Interviewer: Which surface does the binder cover? The target is a terpenoid synthase from Mycena, possibly just one domain: MSTSPEYVTCIQRLLTEIGYRHESFPPYDVDYWGPFHVWMLNTLGPTSSWTEKQLAELEHSAGGVIERSYPHASTQVKLLFAKLTAIAILIDDSIEDEVVYEQIVQFSQRLYRGEAQQTGMLALYHATIQLRHRRPVYSRRPRIKTYRSQDTSKPFQISHSTSRS
The starting design is a 71-residue minibinder: MSDEEKKKLKIRLRKALFREFFSKVFKAMYRFSQKNKDIDDDAVDKLLDIFIEQLVEFNDSMQKVDEAFER

Predicted complex (target, then binder):
């Protein structure tokens, strides 16, 4: 199914863009890598068709990029984002599948509404976000203000800033 | 453009949009961690807010791409 190194290349590109220097690693943090490995094996692995070797490479890549990028973050924060990264890589791999894609398009709406996701992978992503967020995401649904966006005289468009930079 | 060419382009755009989302979140987290050496629970909530905001923008963008191709 996918043994492509595309995500590895993407990770290397991101590290280059932030100016990461490949100098030395921190000492092995068993309180980070141990729980991440257990989660990869028992929780993420069953949601995917990836082989044991592919999952091991994913574990190393996602765990490593977070460890290198955020060396001062707590073990719990690194673990959270390592999980989010590993799942994101699986989502990127799956986006070519039209059945999965249709579920991905609905992901944020279901997250905001507190509704169940339709695949194990997306359900895990949803749960991982919700477990750490101190309040339910659906209570934050209003990108739409209490007024109806019926602009009084000028455009009120703030949230599109992500496309033009 | 043939139906096959349109489908390939749509998949490429979907992947590009998802990778743009991930890159933006990754860089935002990196910039935050450079300014906040001791990332506490409040900082984590702010990072997750950024993550969720970018995820919504990604989903909106994907829907717009799909609408443009659904003719």
């Amino acid at each position: 199914m996918s043994t492509s190194p595309e995500y590895v290349t993407c990770i290397q590109r991101l590290l280059t863009e932030i100016g990461y220097r490949h100098e030395s690693f921190p000492p092995y943090d068993v309180d980070y890598w141990g729980p991440f490995h257990v989660w990869m094996l028992n929780t993420l692995g069953p949601t995917s068709s990836w082989t044991e070797k592919q999952l091991a490479e994913l574990e190393h890549s996602a765990g490593g990029v977070i460890e290198r990028s955020y060396p001062h973050a707590s073990t719990q924060v690194k673990l959270l984002f390592a999980k989010l990264t590993a799942i994101a890589i699986l989502i990127d791999d799956s986006i070519e599948d039209e059945v999965v894609y249709e579920q991905i398009v609905q992901f944020s709406q279901r997250l905001y509404r507190g509704e169940a996701q339709q695949t194990g992978m997306l359900a895990l992503y949803h749960a991982t976000i919700q477990l750490r967020h101190r309040r339910p995401v659906y209570s934050r649904r209003p990108r739409i203000k209490t007024y109806r966006s019926q602009d009084t005289s000028k455009p009120f468009q703030i949230s599109h800033s992500t496309s033009r930079s | 453009m043939s139906d096959e060419e349109k489908k390939k382009l749509k998949i490429r755009l979907r992947k590009a949009l998802f990778r743009e989302f991930f890159s933006k979140v990754f860089k935002a987290m990196y910039r935050f961690s450079q300014k906040n050496k001791d990332i506490d629970d409040d900082a984590v909530d702010k990072l997750l807010d950024i993550f969720i905001e970018q995820l919504v923008e990604f989903n909106d963008s994907m829907q717009k791409v799909d609408e443009a191709f659904e003719r």

Designer: Its two helices lie across a largely helical, hydrophobic face, bordered by acidic residues such as target Asp92 and Glu96 and basic ones such as Arg132 and Arg134. Every structure here is computed, and every effect comes from comparing predicted interfaces, not from measurement.

Interviewer: In which direction does L47M push predicted binding?

Designer: Nowhere; it stays put. In the binder's second helix, methionine rests against target Phe81 just as leucine does, so either flexible hydrophobic side chain seems to serve. The starting design remains the current lead.

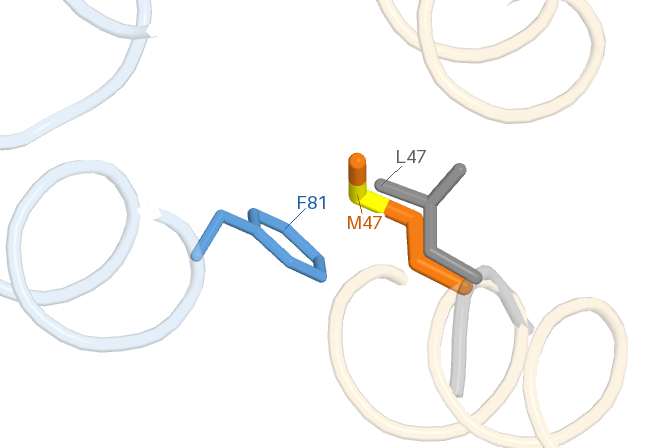
L47M beside target Phe81, with the old side chain gray, the new one orange and target residues blue. Throughout, dashed lines are the polar contacts of just the one model drawn; the discussion ignores those that don't recur across predictions.

Interviewer: Is the F18N/F26N/L55A mutant predicted to bind more strongly than the current lead, or more weakly?

Designer: More weakly, and the binder shifts. In the first helix, Asn18 trades phenylalanine's contacts with target Ala88 and Ile91 for a hydrogen bond to Asp92, while Asn26 keeps only target Leu14 and loses the backbone bond to Tyr70. Ala55 leaves target Phe107. Removing so much hydrophobic surface probably hurts.

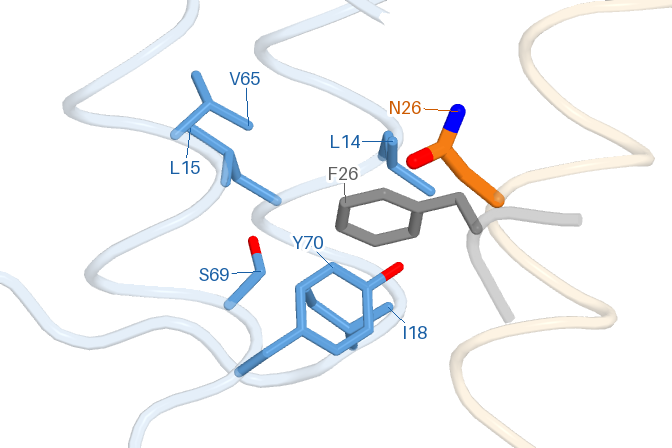
F26N with target Leu14, Ile18, Val65, Ser69 and Tyr70.

Interviewer: Could F18M/I52E give a tighter predicted hold?

Designer: No, a far looser one. Met18 reaches target Ile95 but loses Ala88. Glu52 gains a salt bridge to target Arg140, yet sits against Ile129 and Val137, hydrophobic neighbours that may suit a charge poorly. Either change could be responsible.

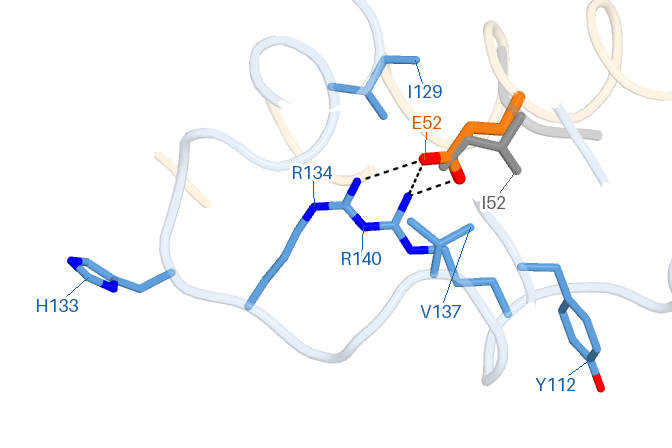
I52E with target Ile129, Val137 and Arg140.

Interviewer: Is the L48W mutant expected to hold on as well as before?

Designer: No, less well. Tryptophan keeps leucine's contacts with target Leu80, Arg132 and His133, adds Leu84 and Ile129, and hydrogen-bonds to the Ile129 backbone. But contacts rearrange along the binder's first helix, suggesting that the bulky ring disturbs the wider fit.

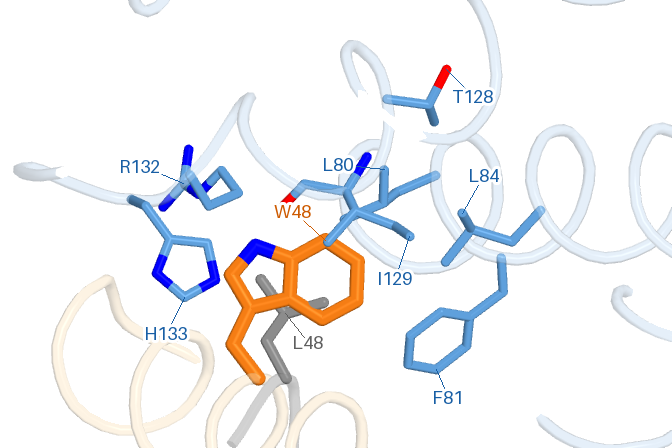
L48W among target Leu80, Leu84, Ile129, Arg132 and His133.

Interviewer: Which way does K15M/F21M/D45W move predicted binding?

Designer: Sharply downward. Binder Lys15 and Asp45 normally form salt bridges with target Glu96 and Arg134, whereas Phe21 only grazes Tyr125. Losing those charge pairs may matter, but the mutant cannot be placed reliably, so its contacts offer no explanation.

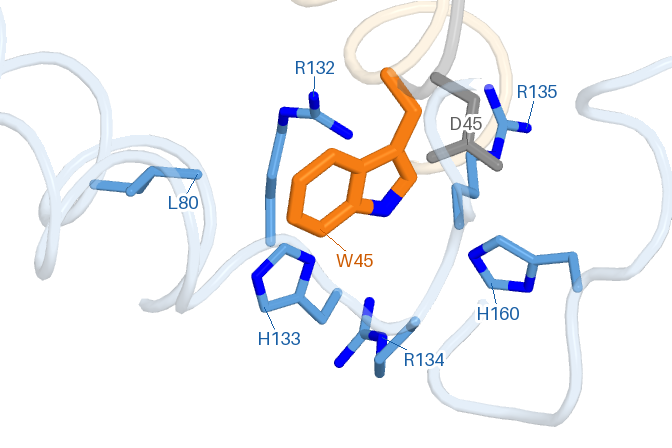
D45W with target Arg132, His133 and Arg134.

Interviewer: Which better describes R14Y/Y30I/M62V in the model, a stronger binder or a weaker one?

Designer: A weaker one. Tyr14 still touches target Tyr101 but loses arginine's hydrogen bond to it, the Glu98 salt bridge and the Ile95 contact. Ile30 gives up target Ser69, and the shorter Val62 keeps Val105 without Tyr101 or Ile104. Each position loses something, so I can't single one out.

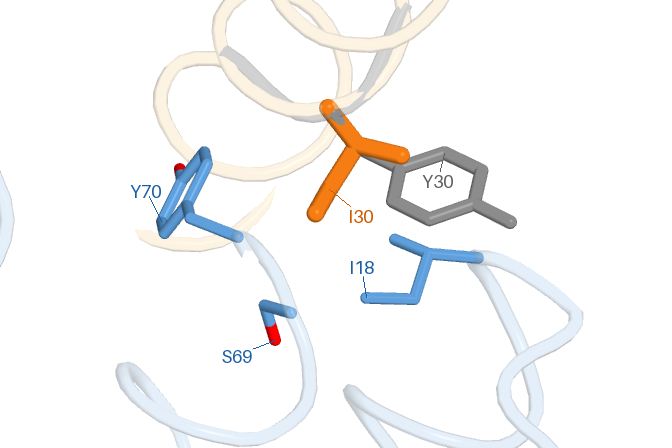
Y30I with target Ile18, Ser69 and Tyr70.

Interviewer: Could I52M/M62W tighten the modelled grip?

Designer: No, it loosens it. Met52 swaps target Ile129 for Leu111, and Trp62 swaps Ile104 for Ile95. Nearby, binder Asn59 loses its hydrogen bond to the target's Ile104 backbone, perhaps because the large ring crowds that corner.

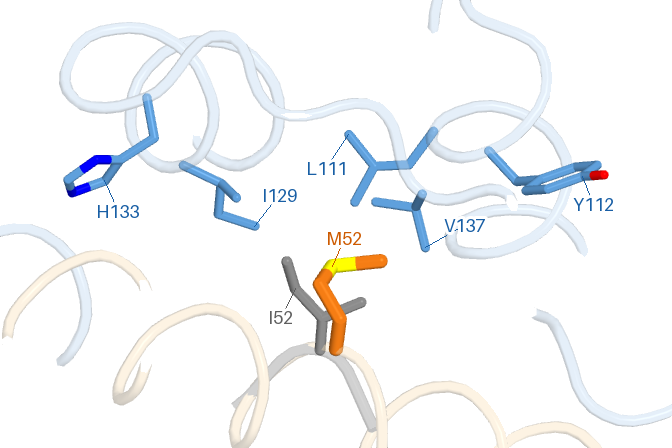
I52M with target Leu111, Ile129 and Val137.

Interviewer: With R14T/F21Y/Q54V, does the predicted hold stay as good?

Designer: No, it weakens. Thr14 preserves the contacts with target Ile95 and Tyr101 but cannot form the Glu98 salt bridge. Tyr21 gains a hydrogen bond to target Tyr125, and position 54 has no lasting contact either way. The missing charge pair is a plausible cause, though it isn't isolated.

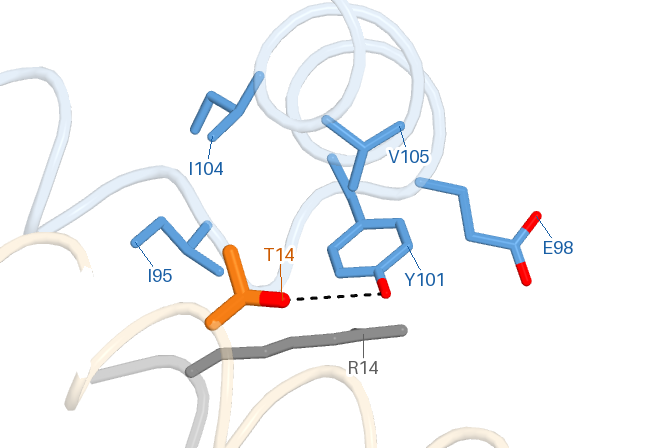
R14T with target Ile95, Glu98 and Tyr101.

Interviewer: Where does D49S/L55E/M62F take predicted binding?

Designer: Far downward, with the binder shifting position. Ser49 loses aspartate's bonds to target His133 and Arg140. Glu55 puts a charge where leucine meets target Phe107, probably a poor match, and Phe62 exchanges target Ile104 and Val105 for Ile95.

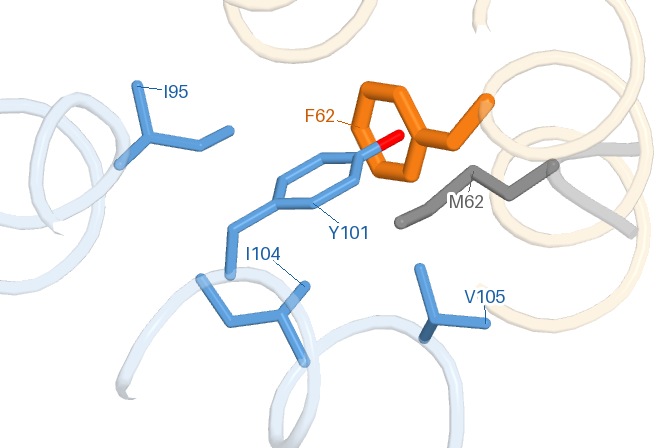
M62F with target Ile95, Tyr101, Ile104 and Val105.

Interviewer: Is Q63R a stronger or a weaker binder in the prediction?

Designer: A stronger one. Glutamine, late in the second helix, only brushes target Val105. Arginine lies against that residue and hydrogen-bonds to its backbone, so its extra reach probably secures this edge. This mutant becomes the current lead.

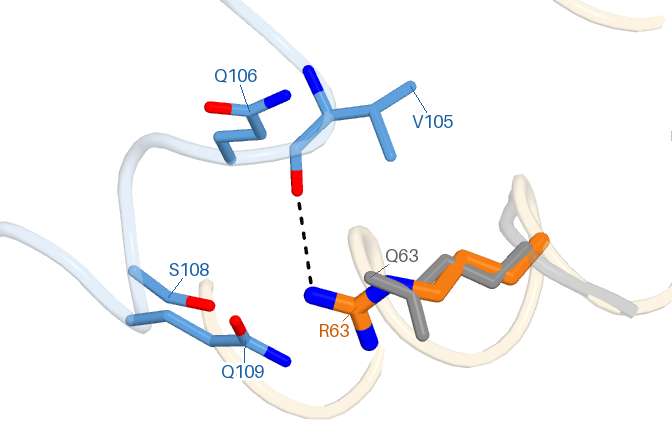
Q63R with target Val105, Gln106 and Ser108.

Interviewer: Might R19S/N59S give a firmer predicted hold?

Designer: No, a much looser one. Binder Arg19 forms salt bridges with target Glu6 and Asp92, while Asn59 hydrogen-bonds to Ser108 and the backbones of Ile104 and Ser108. The serines make none of these bonds and seem too short to replace either residue.

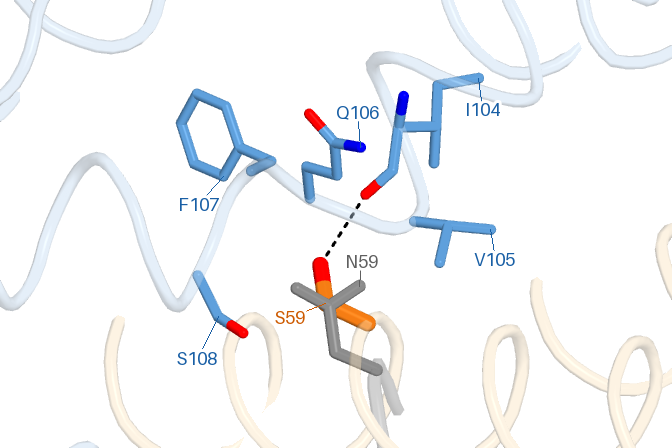
N59S with target Ile104, Val105 and Ser108.

Interviewer: Does Y30W/D45N/N59Q still hold on as well in the model?

Designer: No, less well. Trp30 keeps target Ile18 and Ser69, and Gln59 reproduces asparagine's hydrogen bonds. Neutral Asn45 still touches target Arg134 but loses the salt bridge and backbone bond. That is the clearest local loss, although contacts also slip elsewhere.

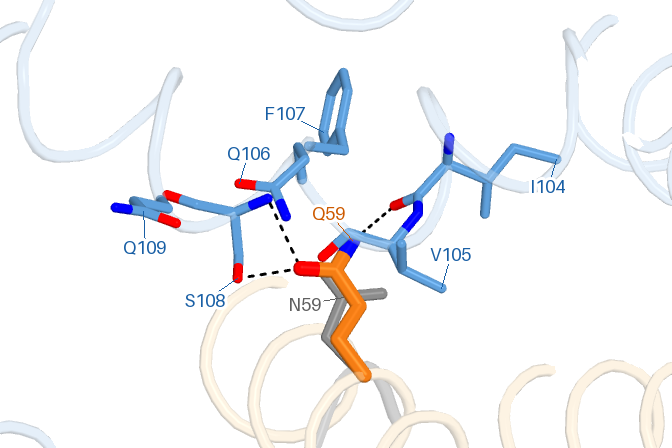
N59Q with target Ile104, Val105 and Ser108.

Interviewer: In which direction does I52L/M62L push expected binding?

Designer: Neither, so the current lead stays. Leu52 leaves target Leu111, Tyr112, Ile129 and Val137 for His133, while Leu62 keeps Tyr101 and adds Val105. Medium-sized hydrophobic residues seem tolerated here, though the changes could offset each other.

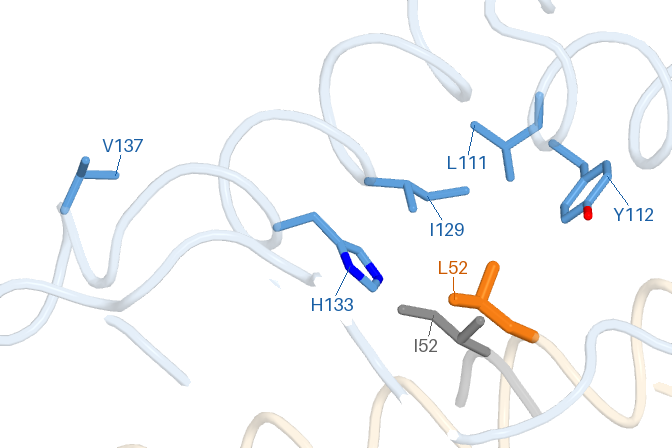
I52L with target Leu111, Tyr112, Ile129, His133 and Val137.

Interviewer: Is I39Y/V56L modelled as stronger or weaker?

Designer: Weaker. In the loop between the binder's helices, Tyr39 adds target His72 and Val77 to isoleucine's Ala73 contact. Leu56 leaves target Tyr112 for Ser108. Losing that aromatic neighbour might outweigh the loop's gains, but the contacts don't settle it.

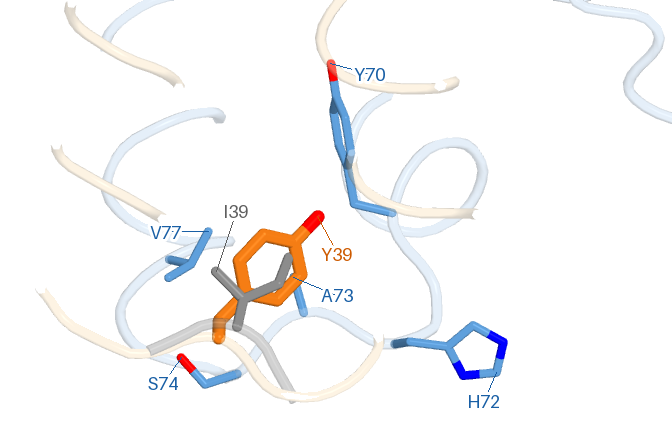
I39Y with target His72, Ala73 and Val77.

Interviewer: Could R19K tighten the predicted hold?

Designer: No, it loosens it. Lysine keeps the salt bridge to target Glu6 but loses Asp92. Since the charge is unchanged, arginine's longer reach and broad, forked tip appear to be what counts.

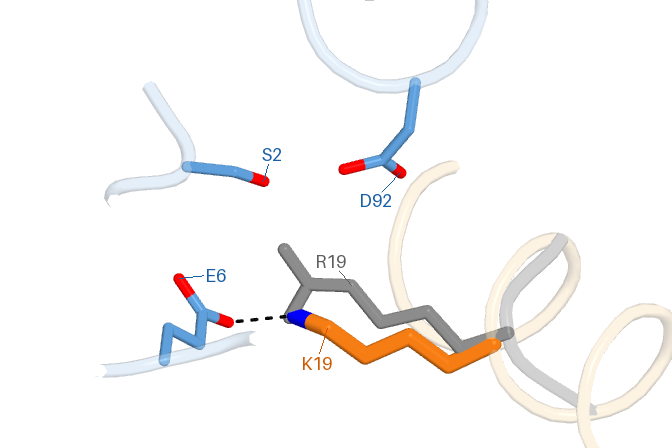
R19K with target Ser2, Glu6 and Asp92.

Interviewer: Is F18L/D41W predicted to hold on as well as the current lead?

Designer: No, far less well. Leu18, like methionine there, gains target Ile95 but loses Ala88. Trp41 reaches target Gln76 and Val77 but gives up the Arg132 salt bridge, and binder Asp45 loses its bridge to target Arg134. Both the missing ring and the lost charge pairs may contribute.

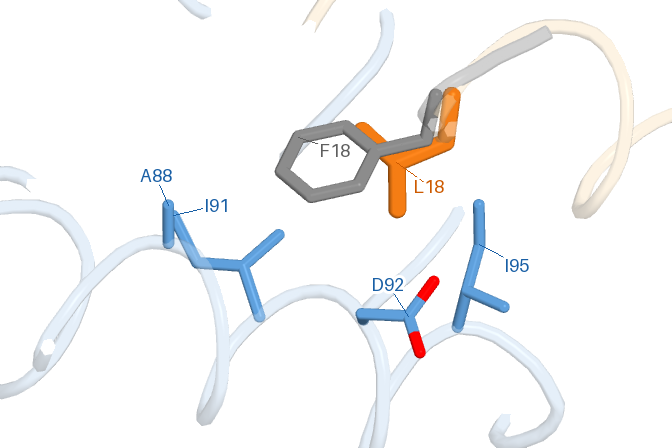
F18L with target Ala88, Ile91, Asp92 and Ile95.

Interviewer: Which way does F21Y/I39M/F51I send predicted binding?

Designer: Upward, making this the current lead. Tyr21 hydrogen-bonds to target Tyr125, which phenylalanine only grazes. Met39 leaves target Ala73 for Gln76, Val77, Leu80 and Arg132. The smaller Ile51 keeps target Ile129 but releases Leu84 and Tyr125. Binder Phe22 now reaches Leu84, and binder Phe32 meets target Val77 and Phe81, suggesting a better overall seating. Tyr21 also appears in an earlier, weaker mutant, so the credit stays with the combination.

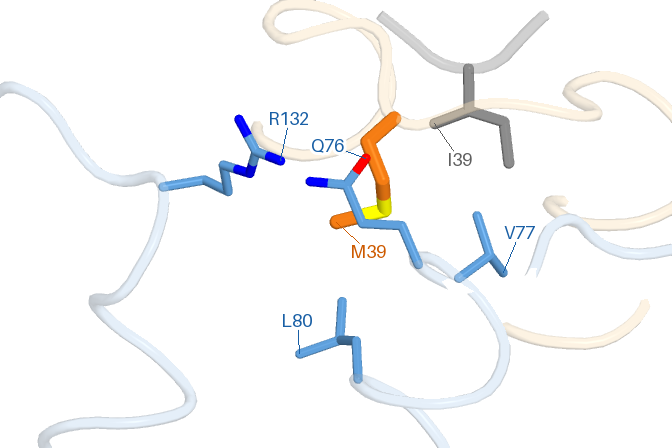
I39M with target Gln76, Val77, Leu80 and Arg132, the old binder laid onto the new pose.

Interviewer: Is K24F/K64A expected to be stronger or weaker?

Designer: Neither; it is predicted to bind equivalently and isn't kept. These positions, one on each binder helix, make no consistent target contact before or after, which probably explains the indifference.

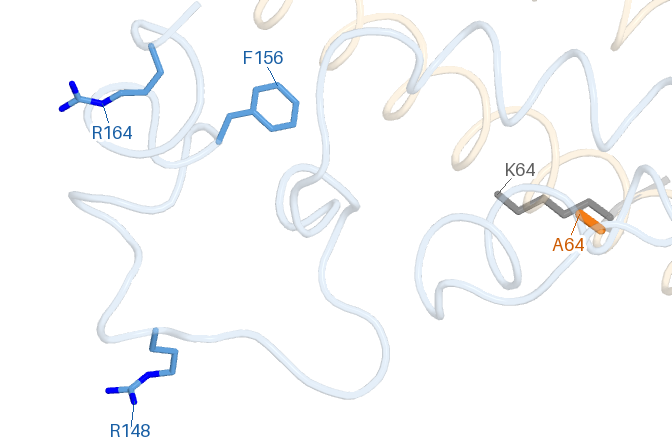
K64A with target Arg148, Phe156 and Arg164.

Interviewer: Could F26M/Y30A give a tighter hold in the model?

Designer: Yes, a tighter hold, and it becomes the current lead. Met26 keeps the backbone hydrogen bond to target Tyr70 but sheds phenylalanine's side-chain contacts with Leu14, Leu15 and Tyr70. Ala30 loses target Ile18 and only skims Tyr70. The contacts don't explain the gain; removing bulk may let the helix settle.

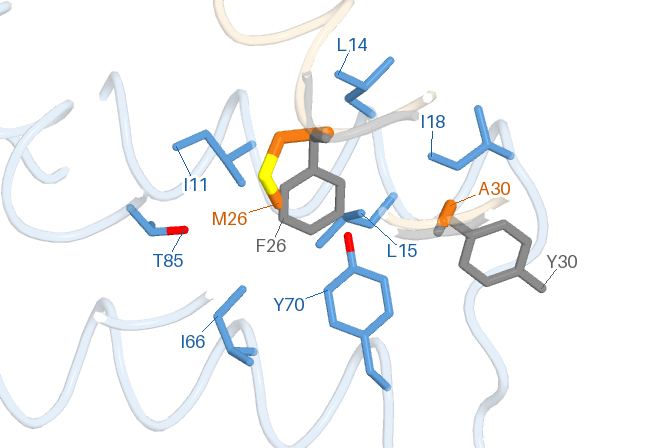
F26M/Y30A with target Leu14, Leu15, Ile18 and Tyr70.

Interviewer: Which design comes out best overall?

Designer: That one, carrying F21Y/F26M/Y30A/I39M/F51I/Q63R. It has a confidently modelled interface and is predicted to bind far better than the start: MSDEEKKKLKIRLRKALFREYFSKVMKAMARFSQKNKDMDDDAVDKLLDIIIEQLVEFNDSMRKVDEAFER

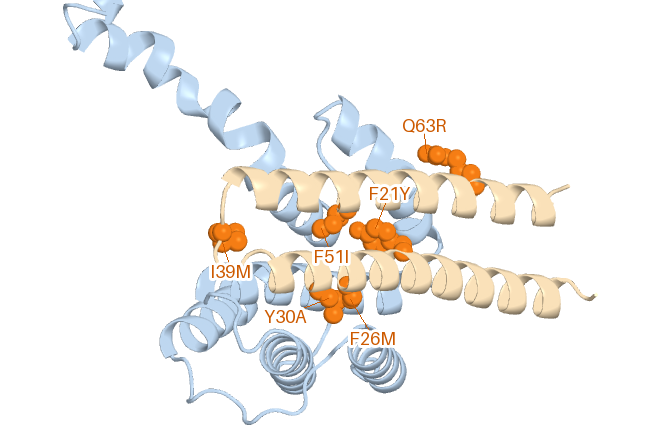
The final complex, with the target pale blue, the binder pale orange and side chains that differ from the start as orange spheres.

Interviewer: So what does this target want from a binder?

Designer: The predictions favor a hydrophobic centre with well-matched polar edges. On the binder's first helix, that means Phe18 and Phe22 around target Ala88, with Arg14, Lys15 and Arg19 facing target Glu98, Glu96 and Asp92. On the second, it means medium-sized hydrophobic residues at 48, 52, 55 and 62, covering target Ile129, Leu111, Phe107 and Tyr101. Binder Asn59 and Arg63 supply hydrogen bonds to the target's backbone from Ile104 to Ser108.

They also favor, as groups, Tyr21 against target Tyr125 with Met39 and Ile51, and less bulk at binder positions 26 and 30, near target Tyr70.

They argue against tryptophan at binder position 48 and lysine at 19. Less directly, because other changes come along, they discourage replacing Phe18, acids at 52 or 55, aromatic rings at 62, serine at 59, and removing the aspartates at 41, 45 and 49. Extra contacts alone are no guarantee of stronger predicted binding.